# Side-chain recognition between a minibinder and a DUF3885 protein

The surface covered by the binder was built largely from loops, with aromatic and aliphatic side chains lying among charged ones. It belonged to a DUF3885 domain-containing protein from the Rhizobium/Agrobacterium group, and its partner was a helical minibinder of 74 residues.

Target sequence: MLAFESDWSRFHGDTPPLAFMLIEVAGKPWVRFHALADSVRYAETDEERGEIRRRAITLANDTLGRNAECWLVQCRIEGYSKPYWKPLETNPDPGLRFRDDDDDFHWVASVSCVFWREEVFNDLLKDVADDATGPTLWCNRQTGKVFAPYDGGFDIFPTSTAEVVELKERHKAWLSVEPSGL

Starting binder: MRIPEEFLEFFEEFFEEFIEFFEENGRDFEDYLEEFFFFFLDFYRYERHYLSDEEEQYDRFREDFDRFLEALLQ

Computed backbone of the complex, before any changes:
Amino acid sequence: MLAFESDWSRFHGDTPPLAFMLIEVAGKPWVRFHALADSVRYAETDEERGEIRRRAITLANDTLGRNAECWLVQCRIEGYSKPYWKPLETNPDPGLRFRDDDDDFHWVASVSCVFWREEVFNDLLKDVADDATGPTLWCNRQTGKVFAPYDGGFDIFPTSTAEVVELKERHKAWLSVEPSGL
Amino acid sequence: MRIPEEFLEFFEEFFEEFIEFFEENGRDFEDYLEEFFFFFLDFYRYERHYLSDEEEQYDRFREDFDRFLEALLQ
């Protein structure tokens, strides 16, 4: 746990390891890509499910790198889990609690040191896309880059605004049409 | 927990449906109050950040709420 806290603090300071909070950090490089083109959040066909997976793998490889050593972080509101979420593989660490700034409650985190390989995380990526698990992200231990899929898309936190521009151009067809980038 | 005013009618509407659901299924809704409040809290603090407007937020909450109720009955 000290190793995670040290690595995370180095790149992301005191911000909890939650993508929606990282987005709020002033100056944090960030881009969002969508899982499907037509405002559809969940796959209805095998073809759509394959497309969501293909986009996830492409963005994760671009962001994290194949075989990169990463922290896998799964968060929950302390004391809560949706009844249809799958159990966490590792119990939340009691020492990894984060107070929510807007309310009087805490988030807890389960962290694992992993190597990013798409064949290892097929089930987890599917569960994230289907809202069968809670907030999930991978953080490259060497670069601090974050890949944070969700049930509708992917939040990417590279190291620079120049990299954000490059990613937007490379995957232009996957961007939101909304001016805010949501 | 603080609920913004724009979500009070939203909360009350779904809370009434929550009560009716358990009464129709012969169960005491009070046994599930904590689950309901945390379900709403999770939506308010986490899920809505991924949604662009109130109509999309309502539609997502409705979908998740129906899934939540079904899962509690098993």

At the outset, the binder's second helix lay against target residues including Phe20, Ile77, Tyr80 and Trp107, while its third helix met the target's Arg41, Pro83 and Tyr84. Every structure and outcome here came from computational prediction, with none measured in the laboratory.

## 1. S52A

Binder Ser52, in the loop after helix 2, had no lasting contact with the target. With alanine there, predicted binding was about the same. The methyl group rested against target Glu178 to no evident benefit, and the starting sequence remained the working design.

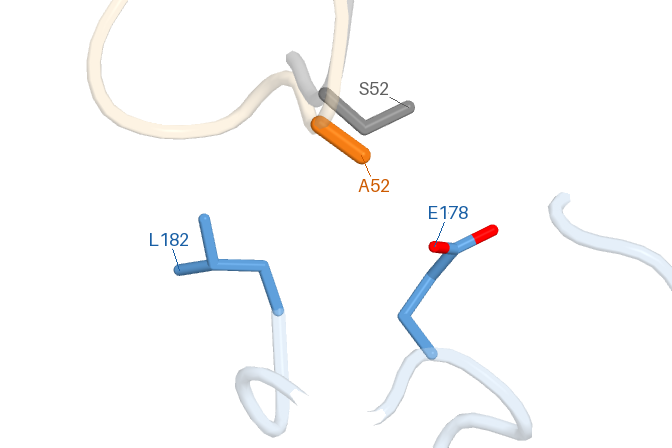
S52A near target Glu178 and Leu182, with the old side chain gray, the new one orange and target residues blue. Here and below, any dashes link polar atoms that lie close in one sampled model; the text counts only contacts that most of the models share.

## 2. F38L

Phe38, on the binder's second helix, lay against target Ile77 and Tyr80. The leucine mutant was expected to be a comparable binder and was set aside. Leucine reached only Tyr80, suggesting that a smaller hydrophobic group could suffice here.

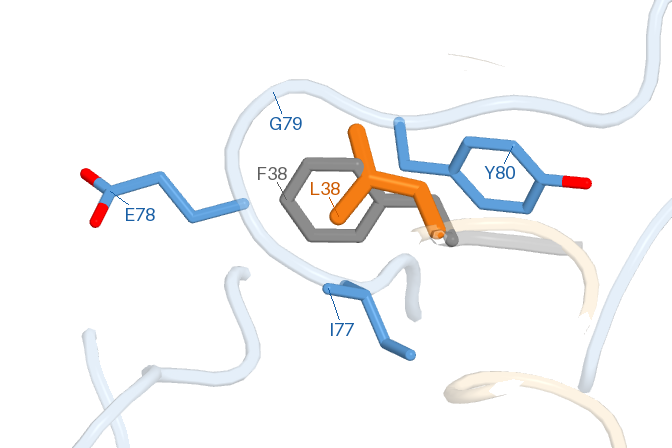
F38L beside target Ile77, Glu78, Gly79 and Tyr80.

## 3. E35N

Binder Glu35, also on helix 2, only grazed target Tyr80. Asparagine left the expected strength essentially unchanged, so glutamate stayed. The neutral amide made the same marginal contact.

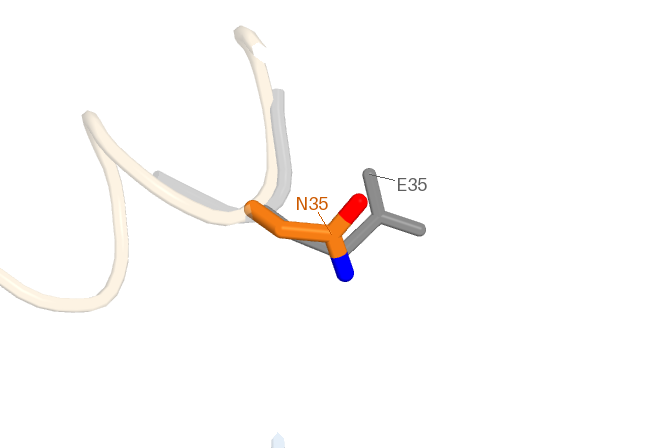
E35N, with no target residue close enough to draw.

## 4. D42Y

Asp42, on binder helix 2, touched target Tyr80 and formed a salt bridge with target Lys82. The tyrosine mutant was expected to be a stronger binder and became the working design.

Its ring met both former partners and also the target's Ile77, Trp85, Trp107 and Pro135. Covering this largely nonpolar patch probably more than repaid the lost salt bridge, since a short carboxylate is poorly suited to such surroundings.

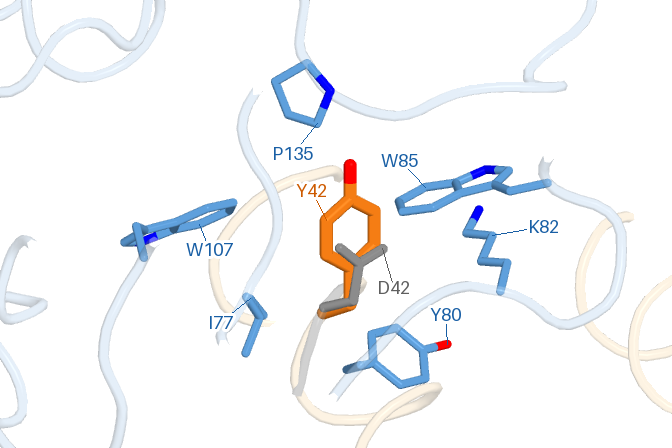
D42Y among target Ile77, Tyr80, Lys82, Trp85, Trp107 and Pro135.

## 5. L8E

In the binder's first helix, Leu8 had no persistent target partner. Glutamate was expected to give neither a stronger nor a weaker binder and was not adopted. It too stayed clear of the target, which likely explained the indifference.

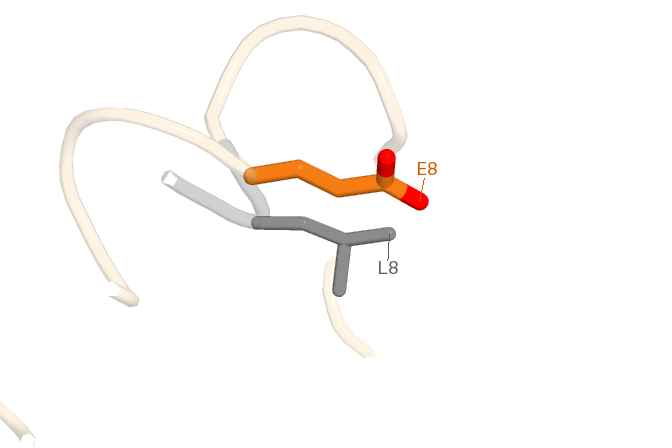
L8E, with no target residue near enough to show.

## 6. R67N

Binder Arg67, on helix 3, leaned on target Tyr84 and hydrogen-bonded to the backbone of target Asp130. A weaker binder was expected from the change to asparagine, and arginine was retained.

Asparagine still touched Tyr84 but lost the hydrogen bond, probably for lack of reach. Binder Phe39 also lost contacts with target Tyr80 and Lys82, so the cost may have extended beyond one position.

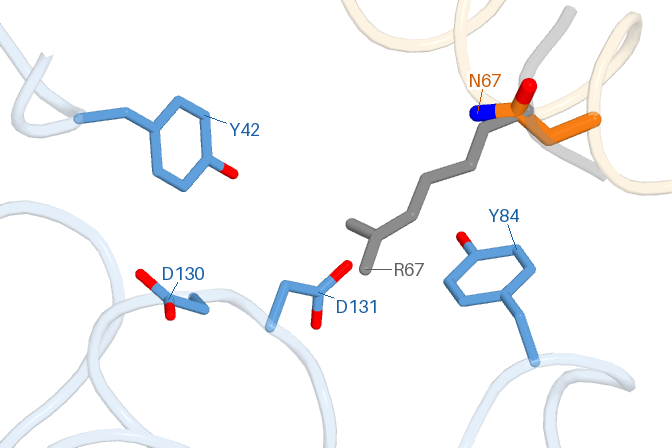
R67N near target Tyr42, Tyr84, Asp130 and Asp131.

## 7. E35D

This change shortened binder Glu35, which brushed target Tyr80 from helix 2, while preserving its charge. The mutant was expected to bind about as well as the working design and was not kept. Aspartate, like asparagine, scarcely met Tyr80, consistent with a peripheral position.

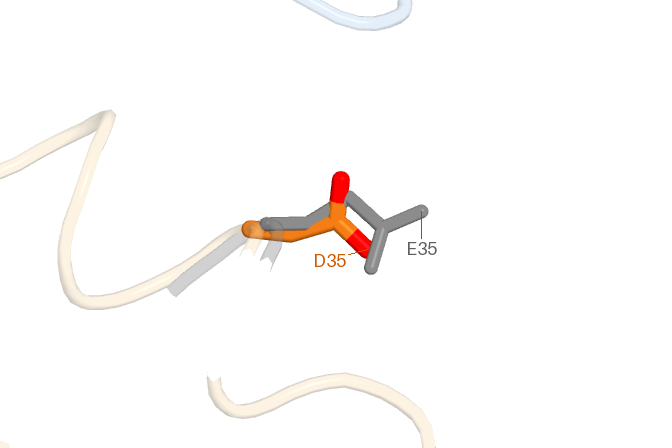
E35D, with no target residue within drawing distance.

## 8. E63Q

On helix 3, binder Glu63 formed a salt bridge with target Arg41 and lay against target Tyr42. Glutamine made little difference to predicted binding, and the working design stood.

The contact with target Tyr42 survived. Target Arg41 lost its salt bridges to binder positions 63 and 64 but gained one to binder Glu56, which may have compensated.

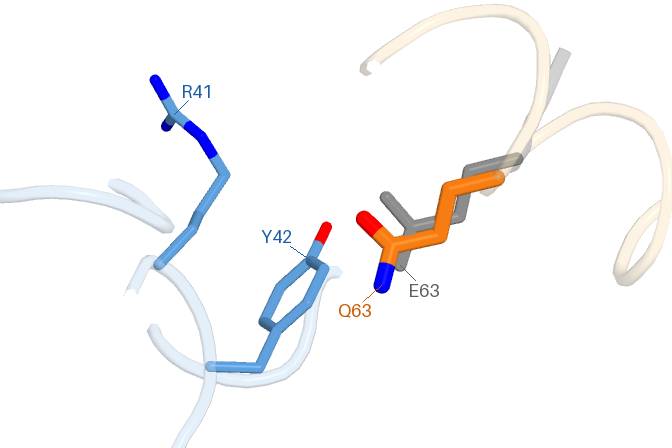
E63Q beside target Arg41 and Tyr42.

## 9. R2H

Arg2, in the binder's N-terminal loop, hydrogen-bonded to the backbone of target Asp102. An equivalent binder was expected with histidine, which was not carried forward. The ring merely skimmed target Asp103, implying that the original bond had contributed little.

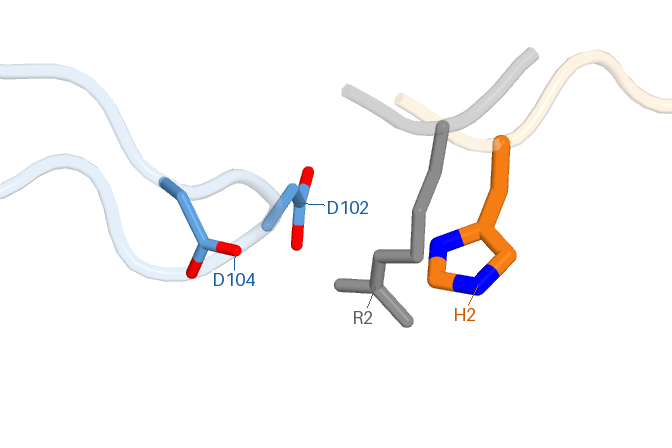
R2H near target Asp102 and Asp104.

## 10. L51Y

Binder Leu51, in the loop between helices 2 and 3, made no consistent target contact. With tyrosine in its place, the design was expected to be a stronger binder, and L51Y joined D42Y in the working design.

Tyrosine only lightly touched target Arg41 and Leu182, while neighbouring binder Tyr50 gained a backbone hydrogen bond with target Arg32. The loop may have settled more favorably, although contacts were also lost elsewhere and the explanation remained incomplete.

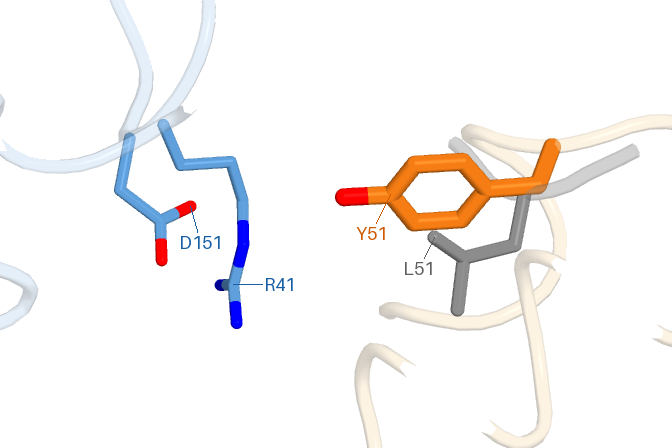
L51Y near target Arg41 and Asp151.

## 11. R67E

This mutant reversed the charge of binder Arg67, the helix 3 partner of target Tyr84 and the Asp130 backbone. It was expected to be a much weaker binder and was discarded.

Glutamate kept the Tyr84 contact but could not donate the hydrogen bond. Its negative charge near target Asp130 and Asp131 plausibly made the penalty larger than that of asparagine.

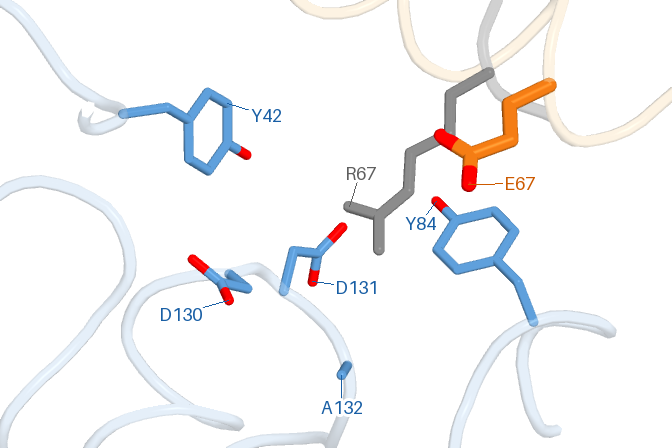
R67E with target Tyr42, Tyr84, Asp130, Asp131 and Ala132.

## 12. Y50A

At the end of helix 2, binder Tyr50 rested on target Phe20, Arg32 and Tyr150 and made a backbone hydrogen bond with that arginine. Truncation to alanine was expected to yield a similar binder, leaving the working design unaltered.

The ring's packing disappeared, but the hydrogen bond persisted. Binder Phe38 also gained contacts with target Ile77, Ser81 and Phe105, perhaps offsetting the loss.

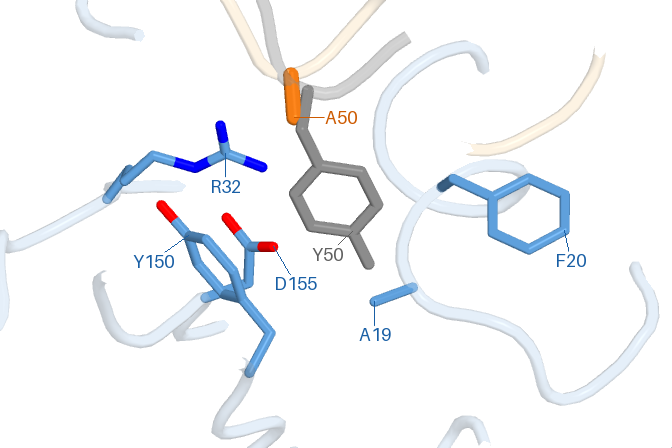
Y50A beside target Phe20, Arg32, Tyr150 and Asp155.

## 13. R67Y

Tyrosine next replaced binder Arg67, which still engaged target Tyr84 and the Asp130 backbone. The result was expected to be a weaker binder, so arginine stayed.

Like asparagine and glutamate, tyrosine preserved the Tyr84 contact while forfeiting both the hydrogen bond and binder Phe39's packing against target Lys82. Contact with Tyr84 alone appeared insufficient, pointing to a role for arginine's long, positively charged donor.

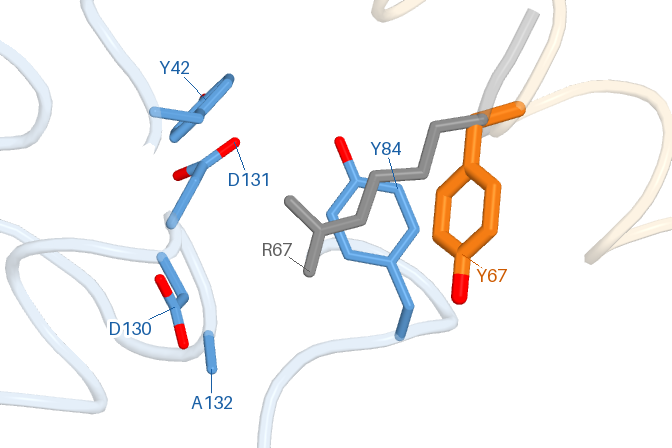
R67Y among target Tyr42, Tyr84, Asp130, Asp131 and Ala132.

## 14. R60H

Binder Arg60, on helix 3, formed a salt bridge with target Asp151, but it also lay against target Arg41 and near target Lys82, both positive. The histidine mutant was expected to be a stronger binder and was taken as the working design.

Histidine stayed against Arg41 and added hydrogen bonds to it, including one through backbone. These bonds and relief from repulsion probably outweighed the missing salt bridge. Elsewhere, binder Glu34 gained a hydrogen bond to target Tyr80, while binder Arg45 lost salt bridges to target Asp100 and Asp102.

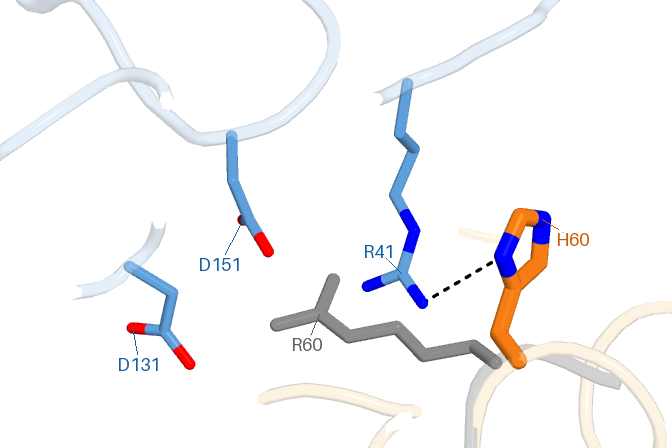
R60H near target Arg41, Asp131 and Asp151.

## 15. E63R

Arginine was substituted for binder Glu63, which paired with target Arg41 and touched target Tyr42 from helix 3. This was expected to make a weaker binder, and the change was dropped.

Contact with target Tyr42 remained, but Arg41 lost its salt bridges to binder positions 63 and 64 and its hydrogen bonds to binder His60. Because neutral glutamine had been tolerated in an earlier working design, the added positive charge seemed the likelier cause than removal of the acid.

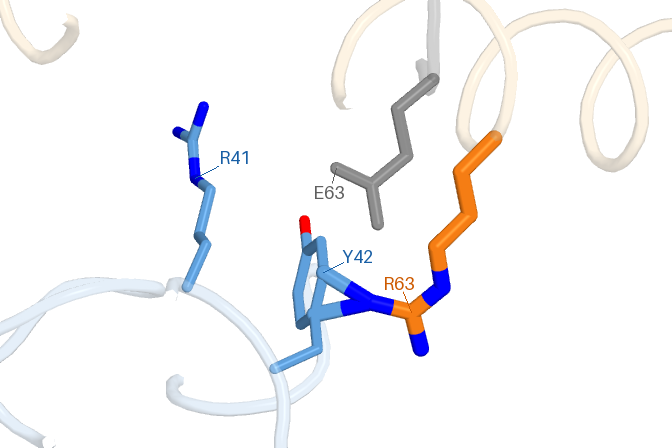
E63R next to target Arg41 and Tyr42.

## 16. F68W

Phe68, on the binder's third helix, sat against target Pro83. A far weaker binder was expected with tryptophan, so phenylalanine was kept.

The indole still met Pro83, but the binder shifted on the target, separating binder Glu34 from target Tyr80 and binder Phe38 from target Ser81. The larger ring probably could not fit the existing arrangement.

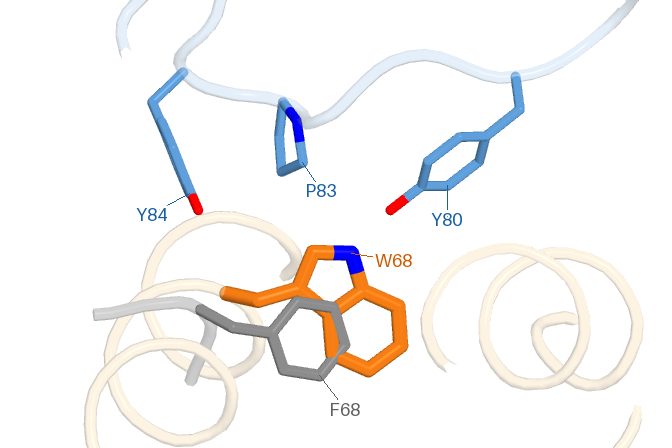
F68W beside target Tyr80, Pro83 and Tyr84.

## The final design and the target's preferences

The best design combined D42Y, L51Y and R60H. It was expected to be a much stronger binder than the starting sequence, and its interface was modelled with confidence.

Final binder: MRIPEEFLEFFEEFFEEFIEFFEENGRDFEDYLEEFFFFFLYFYRYERHYYSDEEEQYDHFREDFDRFLEALLQ

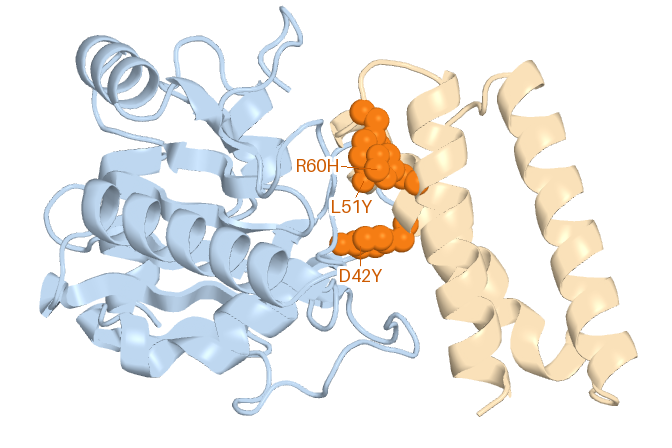
The final complex, with the target pale blue, the binder pale orange and the side chains changed from the start as orange spheres.

On binder helix 2, the predictions favored an aromatic side chain at position 42, facing target Ile77, Trp85 and Trp107. Binder Phe38 and Tyr46 extended this packing, although position 38 accepted leucine and position 46 was never varied. Tyrosine was preferred at binder position 51, where it ultimately hydrogen-bonded to target Arg41, whereas the ring at position 50 appeared dispensable.

On binder helix 3, they favored histidine at 60 and glutamate or glutamine at 63 near target Arg41, arginine at 67 to reach the backbone of target Asp130, and phenylalanine at 68 against target Pro83. They argued against placing arginine beside target Arg41, replacing binder Arg67, especially with an acid, and enlarging the ring at binder position 68.